# Mutating a nanobody against a putative Se/S carrier protein-like domain

The target was a putative Se/S carrier protein-like domain-containing protein from Proteinivoraceae, possibly just one domain of it: MGIIITFHTTYDSLKGETVLINAGLEIKIRPIPRHISSDCGLGIEGKIEDKDKIIEVLEENGVEYEGIYNLER

The starting binder was this nanobody: QVQLQESGGGLVQAGGSLRLSCAASGNTFGIDDMGWYRQAPGKEREFVASIRSDGETRYADSVKGRFTISRDNAKNTVYLQMNSLKPEDTAVYYCAVRQEGPDSRFLYKLYWGQGTQVTVSS

The predicted pose of the binder on its target:
């Protein structure tokens, strides 16, 4: 089960990746699936069970994200 | 869509106090977490404080004991009382709110205010 975090800019997504890796979270940067957004862009895929920790780390480090979505199964 | 309106910034001498306010309007159903961040020139944006709808608070270590976050759920407004201000507190302060989505596909959205300048002179 996975989630994707979306961002307004590529800079924000790379900052998000850095802080999440530094926190030891299992994540990967990837293109946002078209069913979530028709716009091109990068998001961060993570595990649904890590959702609360991911949010905590992003917000504590001041990372501006747009939203968080479930990946379809 | 949520709109945020910040107020209360300004110029103050070291040791002084300011109180920031941020009112959320628009589609405010499901707002869970409200908080404050700041960004000094040439630095990364950093967390300051947050408060949940149940009143649970969190603070950055750099502001503990000096800043107090509170909220008025009826007005969808969050406040930051800043006491014992230091020149290093100089920054643009941003309000942010996290809104829970209405269904299982859309989990959260994060909204940011435009920022209010706080300048602490020595």
């Amino acid at each position: 089960m996975g989630i994707i975090i979306t961002f307004h800019t590529t800079y924000d997504s790379l900052k998000g990746e850095t802080v999440l890796i530094n926190a030891g979270l299992e994540i990967k940067i990837r293109p946002i699936p078209r069913h979530i957004s028709s716009d091109c862009g990068l998001g961060i895929e993570g595990k649904i069970e890590d959702k609360d920790k991911i949010i905590e780390v992003l917000e504590e480090n001041g990372v501006e994200y747009e939203g968080i979505y479930n990946l379809e199964r | 869509q949520v709109q945020l309106q910040e107020s209360g910034g300004g110029l103050v001498q070291a040791g002084g106090s300011l109180r920031l306010s941020c009112a959320a309007s628009g589609n405010t159903f499901g707002i869970d977490d409200m908080g404050w961040y700041r960004q000094a020139p040439g630095k990364e944006r950093e967390f300051v404080a947050s408060i949940r709808s149940d009143g649970e608070t969190r603070y950055a270590d750099s502001v503990k004991g000096r800043f107090t976050i509170s909220r008025d759920n009826a007005k969808n407004t969050v406040y930051l009382q800043m006491n014992s201000l230091k020149p290093e507190d100089t920054a643009v302060y941003y309000c942010a709110v996290r809104q829970e989505g209405p269904d299982s596909r859309f989990l959260y959205k994060l909204y940011w205010g435009q920022g209010t300048q706080v300048t602490v002179s020595s």

Residues are numbered sequentially along each chain, without an antibody numbering scheme. All structures and outcomes here were computed rather than measured.

The site spanned a target helix carrying K51, I55, E59 and E60, and a strand running from E66 to N70. The binder's CDR3 loop lay along that strand, paired to it by backbone hydrogen bonds, while its framework reached target Y11, K15, E59, E60 and E64. Each round mutated the running best, initially the starting nanobody.

## Round 1: Y to W at position 108

With W at 108, binding was expected to fall sharply relative to the running best. This CDR3 tyrosine had rested against target K51, I55 and I68, with a backbone hydrogen bond to I68. The variant had no reliable docked structure, suggesting that tryptophan's double ring was too bulky for the space between helix and strand.

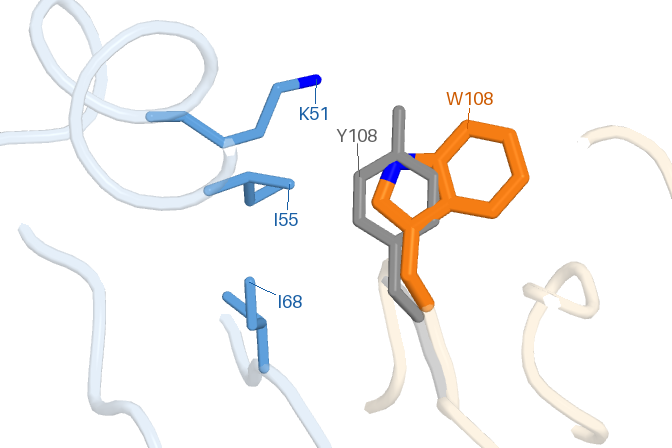
Y to W at binder position 108 beside target K51, I55 and I68, with the old side chain gray, the new one orange and the target's residues blue. Each close-up shows one of several predicted models, with close polar atoms joined by dashes; the text counts only contacts that most of the models share.

## Round 2: K to I at position 109

The I109 variant was predicted to bind less strongly. In CDR3, K109 had only grazed target E66, G67 and Y69, yet without it the binder could not be placed with confidence. Such light contacts explain little, though a positive charge may have suited the acidic E66 nearby.

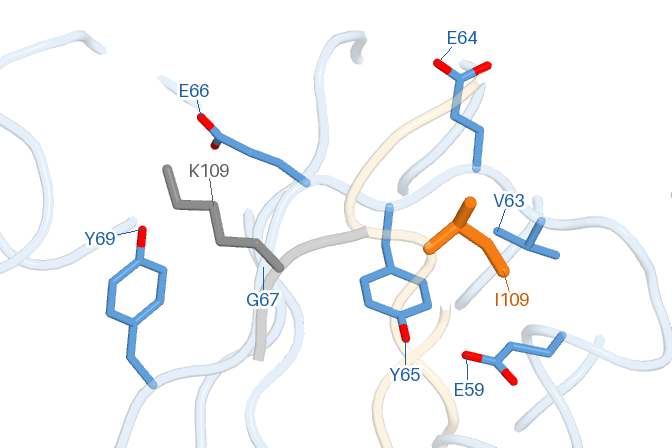
K to I at 109, laid onto the earlier pose near target E66, G67 and Y69.

## Round 3: S to E at position 104, L to G at position 110

This CDR3 pair was predicted to bind more tightly, and it became the running best. Binder S104 had made a backbone hydrogen bond to target N70, which E104 only brushed. G110 gave up leucine's contact with target Y65 but kept the backbone bond to E66.

Elsewhere, binder R105 now lay against target R73, and binder W112 against target G62. The loop may have settled differently, but neither mutation could be credited alone.

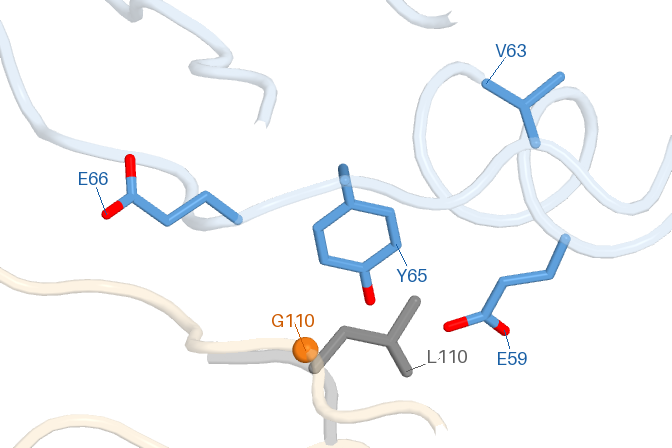
L to G at 110, near target Y65 and E66.

## Round 4: L to V at position 107, K to D at position 109

Introducing V107 and D109 gave much looser predicted binding, with no trustworthy pose. Binder L107 had covered target I68, Y69 and N70, and K109 by now hydrogen-bonded to target Y69. Valine has less reach than leucine, and aspartate put a negative charge near target E66. Either could have hurt.

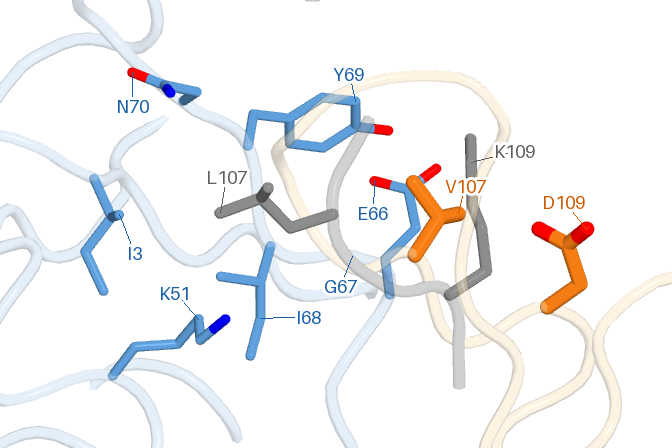
L to V at 107 and K to D at 109, laid onto the earlier pose along target E66 to N70.

## Round 5: R to S at position 98, Y to F at position 108

With these mutations, the modelled complex weakened greatly. R98, in CDR3, had leaned on target I55 and formed a salt bridge with E59, and serine is too short and uncharged to do the same. Phenylalanine removed only the hydroxyl of binder Y108. No dependable pose emerged, and the two effects could not be separated.

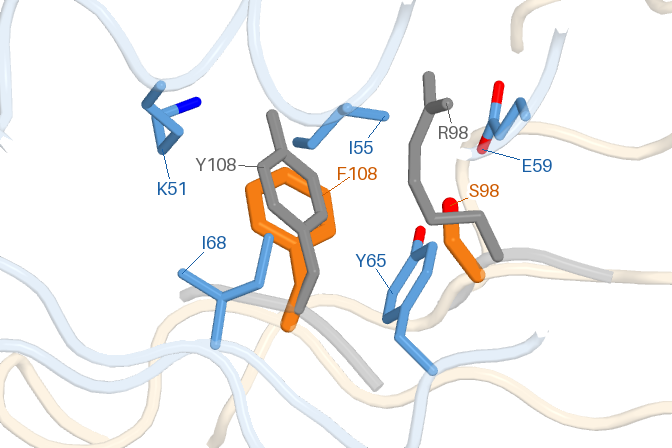
R to S at 98 and Y to F at 108, with target K51, I55, E59 and I68.

## Round 6: E to S at position 56

The predicted call for S at binder position 56 was essentially no change. Neither glutamate nor serine at this CDR2 position touched the target consistently, which fits a side chain outside the interface. The running best kept its glutamate.

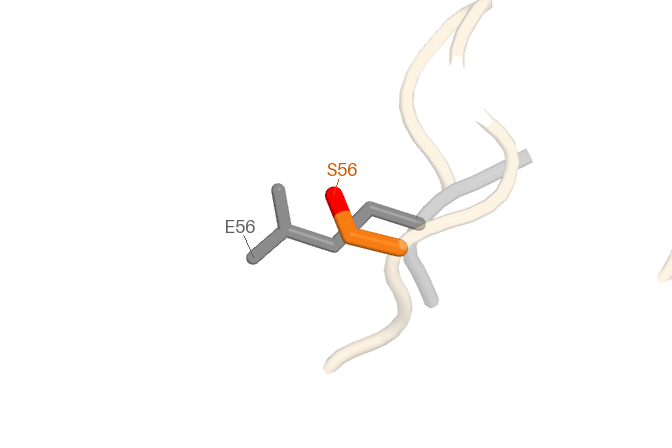
E to S at binder position 56, with no target residue close enough to draw.

## Round 7: R to T at position 98, R to D at position 105

With T98 and D105, binding was expected to drop steeply, and the pose became uncertain. Threonine could not replace the salt bridge from binder R98 to target E59. Binder R105 had paired its backbone with target N70 and rested against R73. Together the mutations removed considerable positive charge facing a glutamate-rich site, a plausible cause.

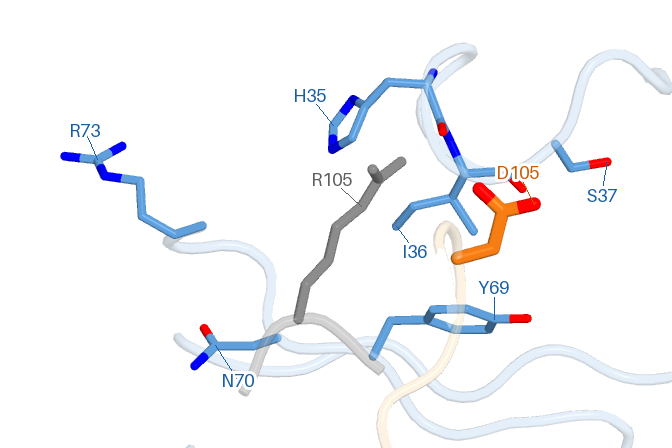
R to D at 105, laid onto the earlier pose near target H35, N70 and R73.

## Round 8: L to G at position 107

The G107 variant was expected to bind less strongly. Leucine had packed against target I68, Y69 and N70 and made a backbone hydrogen bond to I68. Glycine just skimmed I68 and Y69, and that bond was gone. A new contact between binder W112 and target V63 did not compensate. The leucine side chain seemed both to bury surface and to hold the backbone in place.

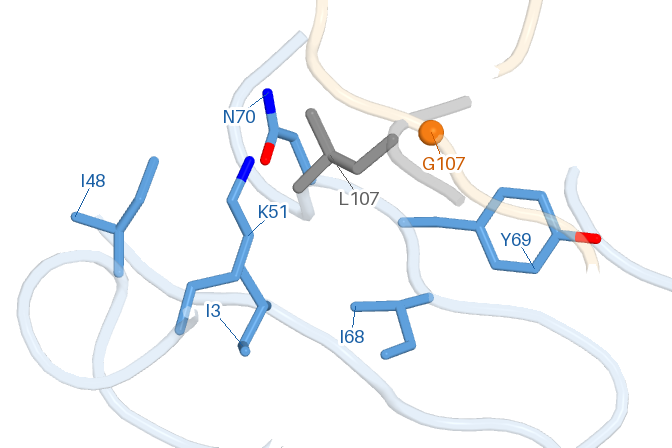
L to G at 107, against target I68, Y69 and N70.

## Round 9: E to T at position 104, Y to L at position 108

This pair was predicted to bind about as well as the running best and was not kept. T104 only lightly touched target N70 and R73. L108 preserved tyrosine's contacts with target I55 and I68, including the backbone bond, and traded K51 for Y65.

Binder W112 shifted from target G62 to Y65, and binder R105 lost its packing on target R73. In this combination at least, position 108 did not need an aromatic ring.

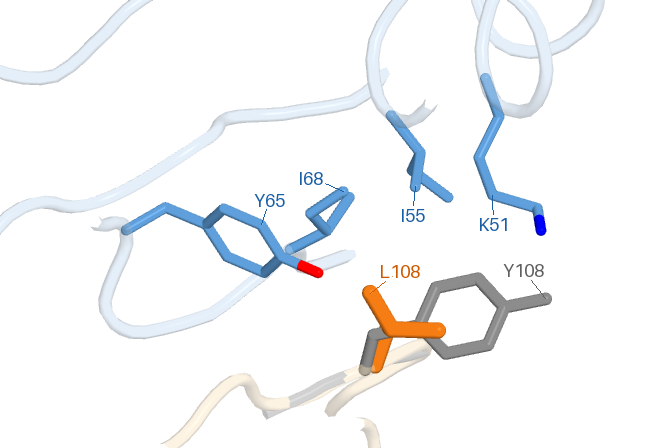
Y to L at 108, among target K51, I55, Y65 and I68.

## Round 10: G to S at position 110

Introducing S110 left predicted binding about steady, so glycine stayed. Serine added contact with target Y65 and retained the backbone hydrogen bond to E66. Since leucine, glycine and serine all made that bond, the backbone seemed to matter more here than touching Y65.

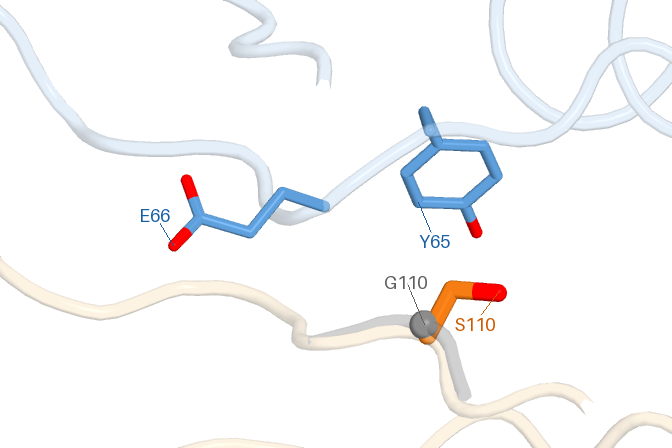
G to S at 110, beside target Y65 and E66.

## Round 11: F to R at position 106, Y to G at position 108, G to E at position 110

With all three mutations, the modelled complex became far weaker, and no credible pose was found. Arginine replaced the binder ring lying on target Y69, glycine removed the side chain packed against target K51, I55 and I68, and glutamate brought a like charge toward target E66. Any of these might have contributed.

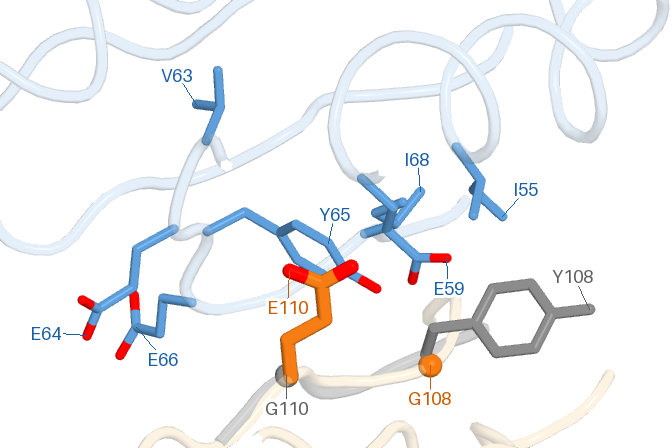
Y to G at 108 and G to E at 110, laid onto the earlier pose near target I55, E66 and I68.

## Round 12: R to I at position 98, Y to H at position 108

The predicted call for I98 with H108 was greatly reduced binding. Isoleucine is hydrophobic but cannot form arginine's salt bridge to target E59. Histidine offered target I55 and I68 a smaller, more polar ring than tyrosine. With the docking unresolved, both explanations remained inferences.

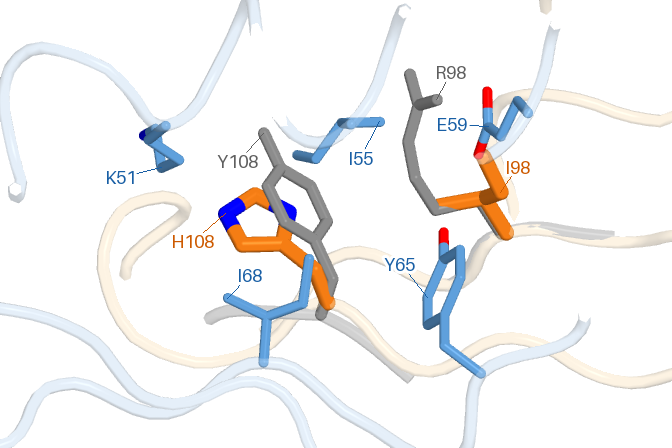
R to I at 98 and Y to H at 108, laid onto the earlier pose near target I55, E59 and I68.

## Round 13: P to S at position 102, D to S at position 103, F to L at position 106

With these CDR3 mutations, binding was expected to increase greatly, and all three were carried forward. Binder positions 102 and 103 had no lasting target contact before or after, and L106 lay on target Y69 as phenylalanine had. Binder R105 gained a hydrogen bond to the backbone of target R73.

Removing a rigid proline and a negative charge may have let the loop sit better. The contacts did not explain so large a gain or single out one mutation.

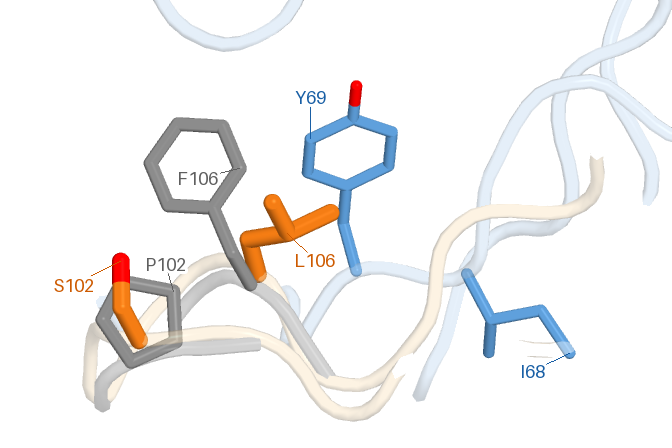
F to L at 106 and P to S at 102, with target I68 and Y69.

## Round 14: E to Y at position 104, L to F at position 106, Y to I at position 108

This variant was predicted to bind far less strongly. In the running best, binder E104 now formed a salt bridge with target R73. Y104 instead packed on N70 and made a backbone hydrogen bond to it, while binder R105 lost its packing on R73.

F106 still covered target Y69. I108 held target I55 and I68 and swapped K51 for Y65, with binder L107 picking up K51. The lost R73 contacts were a plausible cause, though no mutation was isolated.

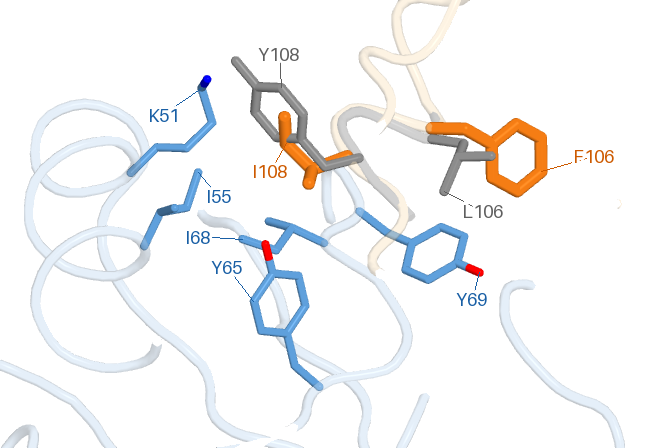
L to F at 106 and Y to I at 108, with target K51, I55, Y65, I68 and Y69.

## Round 15: R to K at position 52

With K52, the binder was predicted to hold the target much like the running best. This CDR2 swap conserved the charge, and neither side chain made a persistent target contact. Arginine stayed.

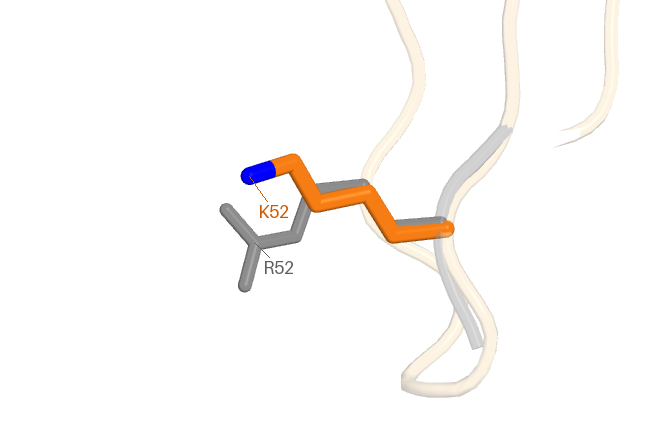
R to K at 52, with no target residue near enough to show.

## Round 16: D to P at position 33

Introducing P33 gave tighter predicted binding and a new running best. In CDR1, D33 had sat close to target E59, a like charge. Proline made no regular target contact, so the benefit likely came from relieving that repulsion. It came despite the loss of a salt bridge that binder K109 had by then formed with target E66.

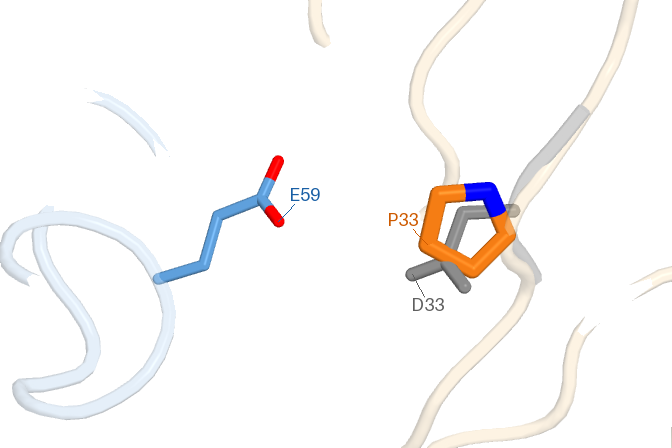
D to P at 33, near target E59.

## Round 17: R to T at position 98, Y to G at position 108

With T98 and G108, the modelled complex weakened severely and had no convincing pose. Binder R98 and Y108 had both rested on target I55, with R98 also bridging to E59 and Y108 covering K51 and I68. Such small replacements presumably left the helix with little to pack against.

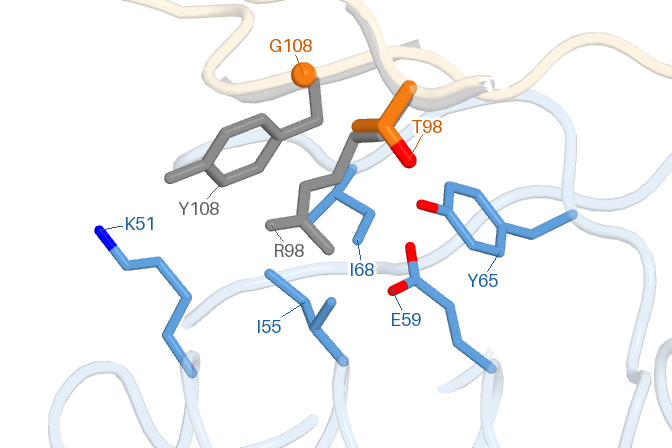
R to T at 98 and Y to G at 108, laid onto the earlier pose near target K51, I55, E59 and I68.

## The overall best design

The best design came from round 16: QVQLQESGGGLVQAGGSLRLSCAASGNTFGIDPMGWYRQAPGKEREFVASIRSDGETRYADSVKGRFTISRDNAKNTVYLQMNSLKPEDTAVYYCAVRQEGSSERLLYKGYWGQGTQVTVSS

It carried D to P at 33, P to S at 102, D to S at 103, S to E at 104, F to L at 106 and L to G at 110. It was predicted to bind far better than the start, with a confidently modelled interface.

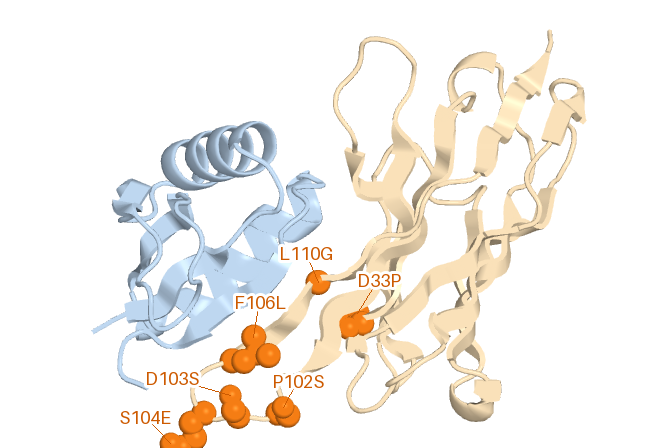
The whole final complex, with the target pale blue, the binder pale orange and side chains that differ from the start as orange spheres.

## What this target wants from a binder

The predictions favor a CDR3 that pairs with the target's strand, with backbone bonds from binder 105 to N70, 107 to I68 and 110 to E66. They favor leucine at 107, and tyrosine or possibly leucine at 108 to cover target I55 and I68. Leucine at 106, on target Y69, belonged to the best combination, and glycine or serine sufficed at 110.

They also favor complementary charges: binder R98 against target E59, lysine at 109 near target E66, and E104 against target R73, with binder R105 reaching target H35 and R73. Every variant lacking R98 fared much worse, though each carried another mutation too.

The remaining contacts were never varied. Binder E44 met target Y11 and K15, R45 and W112 met E64, F47 and R58 met E60, and Y37 met E59 and G62.

The predictions argue against an acidic residue at binder position 33, tryptophan at 108, glycine at 107 and isoleucine at 109. More tentatively, they discourage stripping the side chain from 108 or putting acidic residues at 105, 109 or 110.